# Side-chain preferences of a minibinder against xanthine phosphoribosyltransferase

Target, xanthine phosphoribosyltransferase from an unclassified Desulfuromonas: MQQLIERLRRDARSLAGNLIKVDSFLNHQVDTALLTQAGQHLAHQFAAEEISKIVTAEASGIIPAFATAQAMGIPFIYARKSRPLTMADNPLCAEVTSRTRGSDAELFLSREYLGPTDRILVVDDFLGSGQTAAALGQMVRQSGATLCAFAFLVEKGYEKGRVTLANFDLPVKTLARIDLTKDGLAIS

Starting binder, 63 residues: SFLDQFNTEQELEGMIAYFKEILREIQESGSGDPEHIELAKSFIARLKAKLARVKRENALRNQ

This is the structural model for those sequences.
Amino acid sequence: MQQLIERLRRDARSLAGNLIKVDSFLNHQVDTALLTQAGQHLAHQFAAEEISKIVTAEASGIIPAFATAQAMGIPFIYARKSRPLTMADNPLCAEVTSRTRGSDAELFLSREYLGPTDRILVVDDFLGSGQTAAALGQMVRQSGATLCAFAFLVEKGYEKGRVTLANFDLPVKTLARIDLTKDGLAIS
Amino acid sequence: SFLDQFNTEQELEGMIAYFKEILREIQESGSGDPEHIELAKSFIARLKAKLARVKRENALRNQ
Repeated sequence: MQQLIERLRRDARSLAGNLIKVDSFLNHQVDTALLTQAGQHLAHQFAAEEISKIVTAEASGIIPAFATAQAMGIPFIYARKSRPLTMADNPLCAEVTSRTRGSDAELFLSREYLGPTDRILVVDDFLGSGQTAAALGQMVRQSGATLCAFAFLVEKGYEKGRVTLANFDLPVKTLARIDLTKDGLAIS
Repeated sequence: SFLDQFNTEQELEGMIAYFKEILREIQESGSGDPEHIELAKSFIARLKAKLARVKRENALRNQ
């Protein structure tokens, strides 16, 4: 998606001391025009898949999930990092392991909103290690719903997220890619 | 060159922190790609050298 690529290239050059400059369109301030266009782009890409629901994780994944769900005219749900009191008993659970921190994080997803007739697109803002997306994919399959694909706004080409998700044997769509090369950051 | 885009202390410090975070992410993921690790380390070293030069120039200008 060319508009996202141009935004990333501009933000990578404009460094006014913000450590997360290359994601300035969705963290701390959301560029709603750009996100609306991204959601419409993903809706077009998956028009033939008959997606019935979007699945993501809190917090920042909700932004692109909402934009995509709105463009498709479908609901979305999101996994929680802690089980809320309002979540029904026996939620779907998956671990997101951080070996460096020495602690496991868990994701909790309500069973109430997933079933065998659902066709699911997993959406998130970044494809980094792929661990969060893999956990979401596992929970979708455990529910008996059909997992159709993974979609992300930005791929971190210097991480192995595509390798992590390869075991699902499903499409992985990204709208832009950041690569680390000997000439610096390459955005395509 | 890529480094020519970053000229203030704040810009250089921001990019050093950014590449340090890239390096941390690669190491945490267990990806272990030696090529990406060496590239990140190389950019950090070059940015630190440029930052040192910029700091000296700024100190002279303030005298």

The site on the target comprised a stretch from A12 to F25, a loop from S98 to R101, a segment from K156 to T164, and residues L180 to L185. The binder presented an N-terminal loop and two helices joined by a short loop.

All structures and binding effects described here were computed, and none is an experimental finding. Each trial made substitutions in the parent, the best design up to that point, and was compared with it. Residues belong to the binder unless assigned to the target.

## The loops and the helix faces

Trial 1 combined S31W and F43N, and the predicted effect on binding was favorable. In helix 2, F43 had rested against target L180, K182 and G184, whereas N43 hydrogen-bonded to the backbone of target T181 and G184. An amide plausibly suited this exposed backbone better than a ring did. Between the helices, W31 kept the contact of S31 with target K160 while offering a broader surface. F2 and L3 also gained contacts. Neither substitution could be credited alone, and both were carried forward.

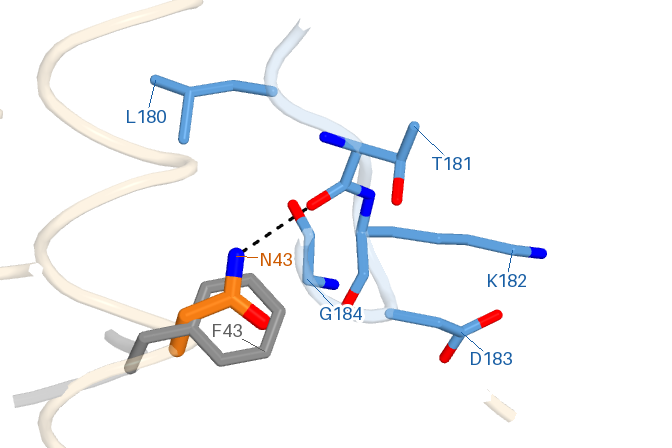
F43N beside target L180 to G184, with the old side chain in gray, the new one in orange and target residues in blue. Only one of the repeated predictions is pictured each time, with dashes for its possible hydrogen bonds; the discussion ignores those that don't recur across predictions.

Trial 2 paired S1G with F2L, and predicted affinity declined from the parent. Position 1 only grazed target D183 in either form. F2, however, had packed against target A12, G184 and L185, while L2 merely brushed target D183. Loss of the ring's packing was the likelier cause, despite a new salt bridge between D33 and target K160. The parent was retained.

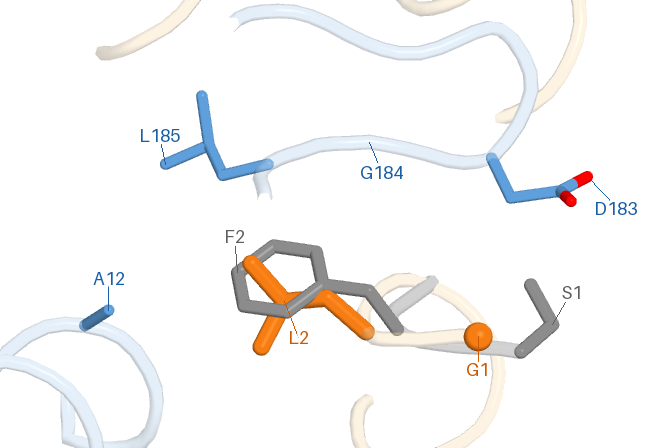
F2L and S1G with target A12, D183, G184 and L185.

After E25R and H36F in trial 3, modelled affinity was about the same. In helix 1, E25 had formed a salt bridge with target K156 while lying near the like charge of target E159. R25 reversed the arrangement, apparently exchanging one mix of attraction and repulsion for another. In helix 2, F36 packed against target Y158 as H36 had, and I22 lost contact with target L180. Neither substitution was kept.

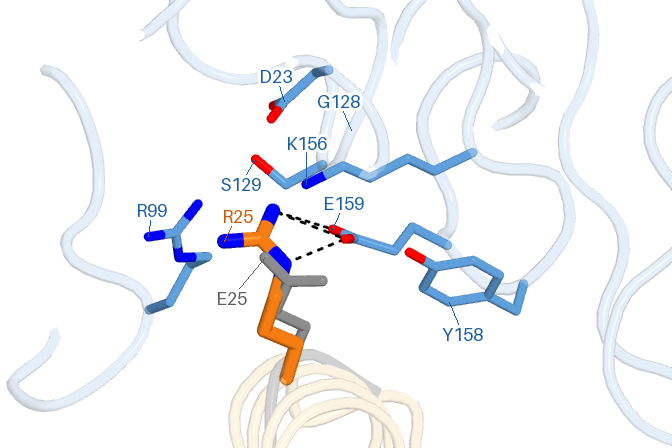
E25R among target D23, K156, Y158 and E159.

Once I22L was introduced in trial 4, the predicted interaction persisted essentially unaltered. Both isomers packed against target Y158 and L180, suggesting that this nonpolar patch accepted either branching pattern. Farther away, F6 shifted from target L15 to A16, and Q10 gained a hydrogen bond to the backbone of target G17. I22 stayed.

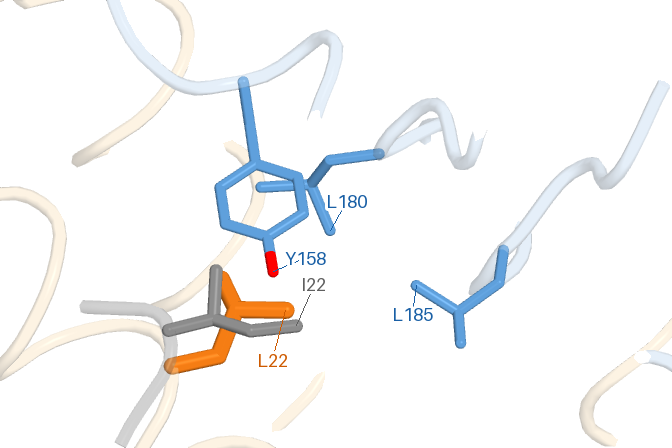
I22L with target Y158, L180 and L185.

Trial 5, E28W near the end of helix 1, was computed to be neutral for binding. The tryptophan preserved packing on target R99 and T100 but lacked the parent's backbone hydrogen bond to target R99, and F6 lost contact with target A12 and L15. Added bulk brought no net benefit and was not adopted.

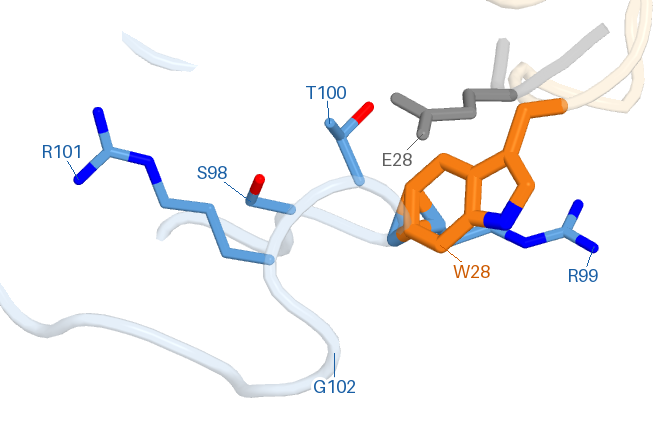
E28W beside the target loop from S98 to G102.

With S1Q in trial 6, predicted affinity showed no real departure from the parent. The longer glutamine packed against target D183, which serine had only grazed, while F6 lost contact with target A12. Packing at a chain end, which is often mobile, may have been worth little. S1 was retained.

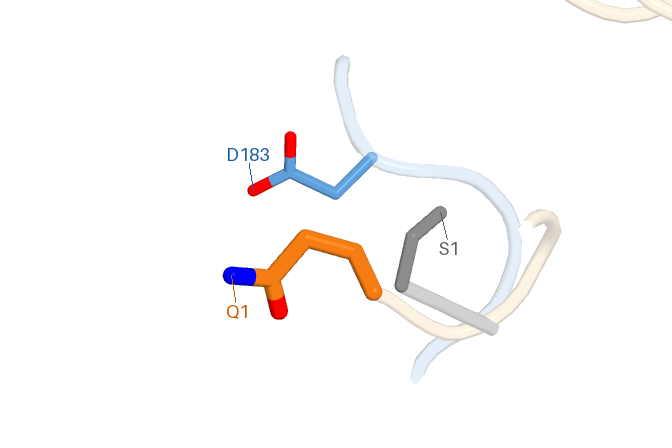
S1Q next to target D183.

## Along the two helices

After L39Q in trial 7, predicted affinity was lower. Q39, in helix 2, had the same neighbors as L39: target L180, T181 and K182. The difference was therefore probably chemical, since burying an amide without a hydrogen-bond partner costs hydration that leucine does not have to give up. F6 and M15 also lost contact with target L15. The leucine was kept.

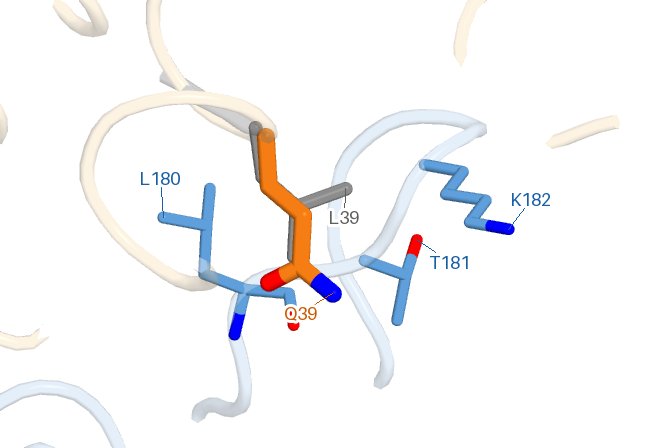
L39Q against target L180, T181 and K182.

Once A17L was introduced in trial 8, the modelled interaction remained much as before. Neither side chain at this helix 1 position made steady contact with the target, so the extra nonpolar surface apparently went unused. F6 again lost contact with target L15, and the parent stood.

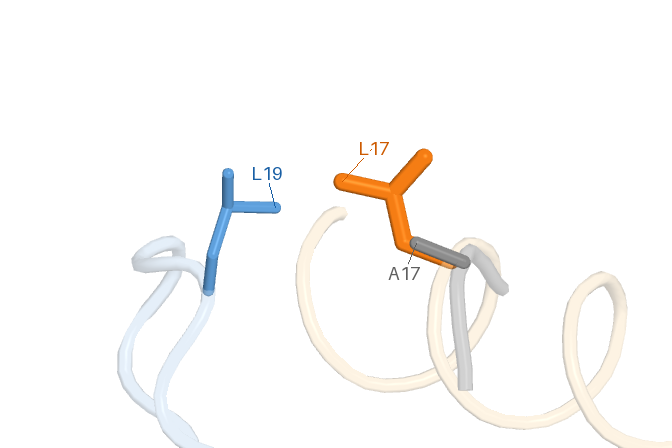
A17L near target L19.

For E11Q in trial 9, the predicted binding effect was neutral. Glutamate and glutamine each made only glancing contact with target L15, suggesting that the negative charge contributed little in this parent. The substitution was dropped.

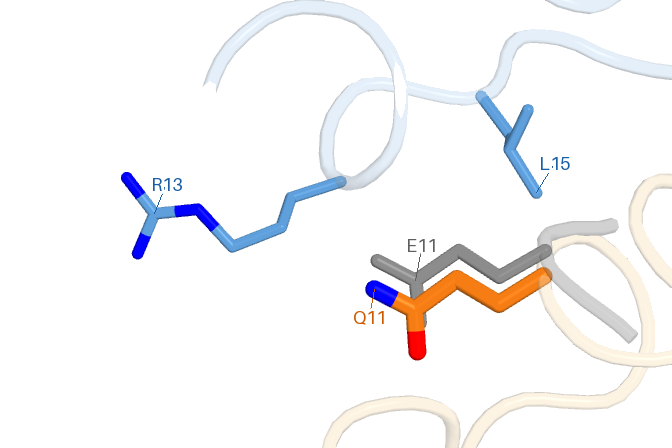
E11Q with target R13 and L15.

R46H in trial 10 left computed affinity level with the parent. From helix 2, R46 had hydrogen-bonded to the backbone of target K182 and formed a salt bridge with target D183; the shorter histidine made no lasting contact. Exposed polar contacts compete with water and may have added little, or a new hydrogen bond from Q10 to the backbone of target G17 may have compensated. R46 remained.

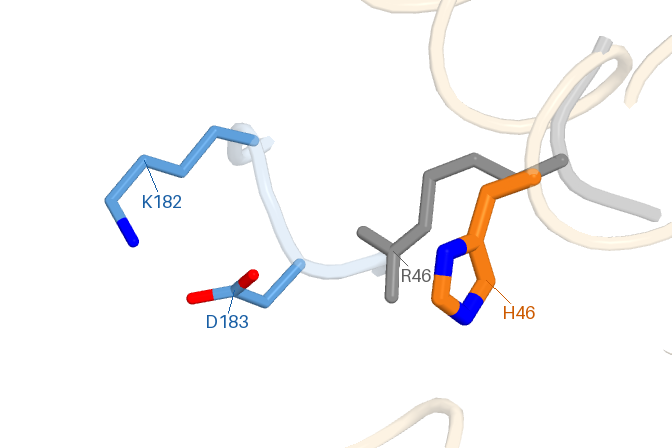
R46H beside target K182 and D183.

After H36N in trial 11, predicted affinity was higher. H36 had packed against target Y158, and N36 contacted both target Y158 and L180, although F6 lost contact with target A12. The compact side chain may have let helix 2 settle more closely. That reading was consistent with the lack of gain from the bulkier F36, though that substitution had been tested only alongside E25R. H36N was carried forward.

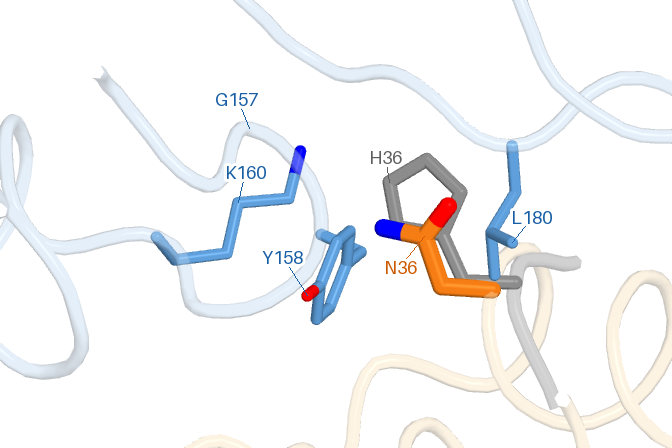
H36N among target G157, Y158, K160 and L180.

## The N-terminal region and helix 1

Once L3N was introduced in trial 12, the predicted interaction was effectively unchanged. L3 had packed against target D183 and G184, with a backbone-to-backbone hydrogen bond to the former. N3 kept the packing and hydrogen-bonded to the backbone of target D183 and L185. Nearby, F2 gained target R9 and I187 but lost G184, and R46 lost its hydrogen bond to target K182. These exchanges appeared to balance, and L3 was retained.

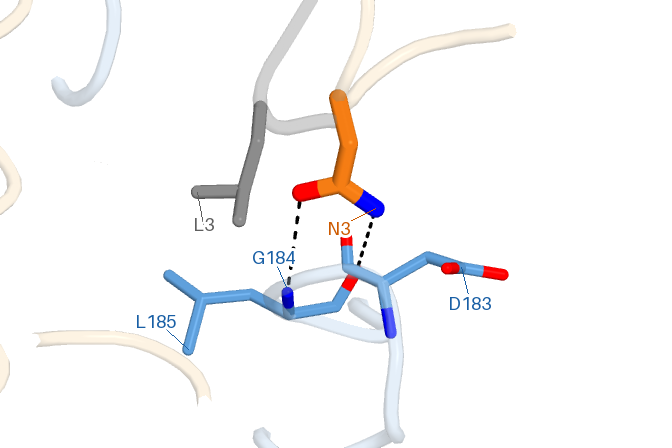
L3N with target D183, G184 and L185.

Trial 13 combined F6R and G30S, and the predicted effect on binding was strongly unfavorable. In the parent, F6 packed against target R13, and G30, between the helices, lightly touched target R99 and T100. The variant could not be placed reliably on the target, so its contacts were unknown. Arginine beside target R13 could have been repulsive, and serine could have restricted a turn that relied on glycine's flexibility. Both were discarded.

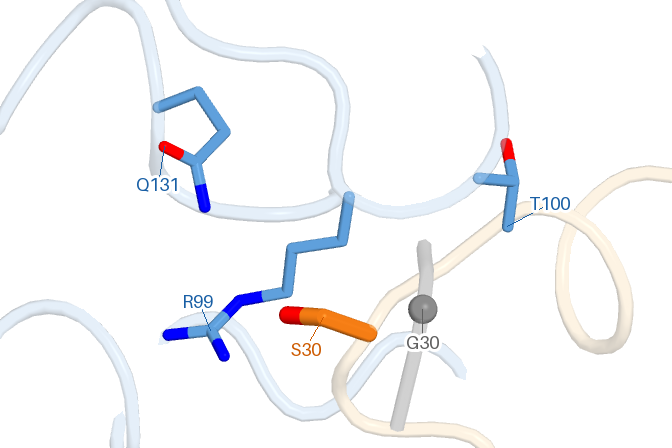
G30S near target R99, T100 and Q131, with the variant laid onto the parent's pose.

With Y18M in trial 14, predicted affinity improved over the parent. Y18, in helix 1, had packed against target I20 and L185, whereas M18 contacted target I20, V22 and F25. The flexible methionine probably fitted this hydrophobic patch better than a rigid, hydroxyl-bearing ring. In keeping with a closer fit, A17 gained contact with target I20, I22 with target V22, and F6 with target A12. Y18M was carried forward.

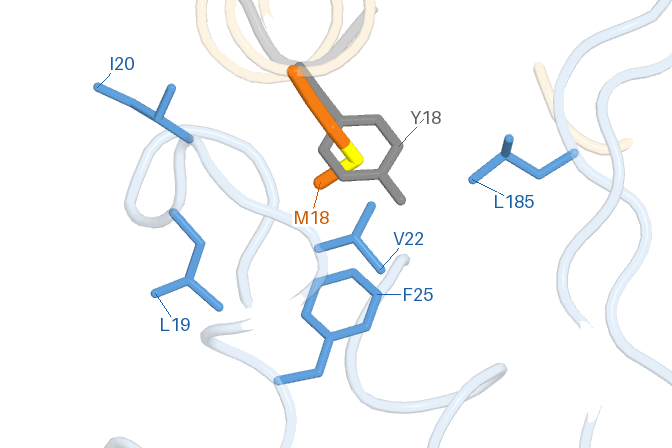
Y18M among target L19, I20, V22, F25 and L185.

After Q5N and E11K in trial 15, modelled affinity was far lower. In the parent, Q5 in the N-terminal loop packed against target R13, and E11 against target A16. No dependable binding arrangement emerged for the variant. Removing the charge at position 11 had been tolerated in an earlier parent, but reversing it in the vicinity of target R13 might have been more disruptive, as might shortening Q5. Their effects could not be separated, and neither was kept.

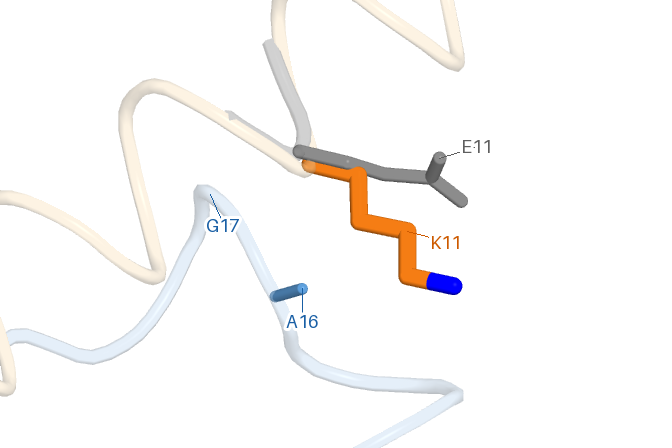
E11K near target A16 and G17, with the variant laid onto the parent's pose.

## The interface as a whole

The best design came from trial 14 and carried Y18M, S31W, H36N and F43N. It was predicted to bind far better than the starting binder, with a confidently modelled interface.

Final binder: SFLDQFNTEQELEGMIAMFKEILREIQESGWGDPENIELAKSNIARLKAKLARVKRENALRNQ

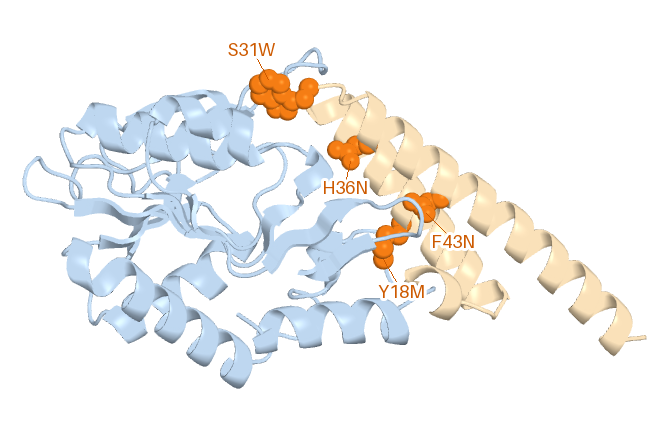
The final complex, with the target in pale blue, the binder in pale orange and side chains that differ from the start as orange spheres.

The predictions favored a nonpolar core: flexible methionine at position 18 against target I20, V22 and F25, isoleucine or leucine at 22 against target Y158 and L180, and leucine at 39 against target L180 to K182. F19 and I26 added packing but were never varied. Compact asparagine was preferred at 36. Asparagine at 43, bonding to the target backbone, and tryptophan at 31, finally lying against target R99, K160 and V163, were favored as a pair.

The predictions also supported keeping the aromatic F2 and F6, although each was replaced only alongside another substitution. They argued against glutamine at 39, against S1G with F2L, and most strongly against F6R with G30S and Q5N with E11K, both of which introduced positive charge on the side facing target R13. The single substitutions tried at positions 1, 3, 11, 17, 28 and 46 made little predicted difference.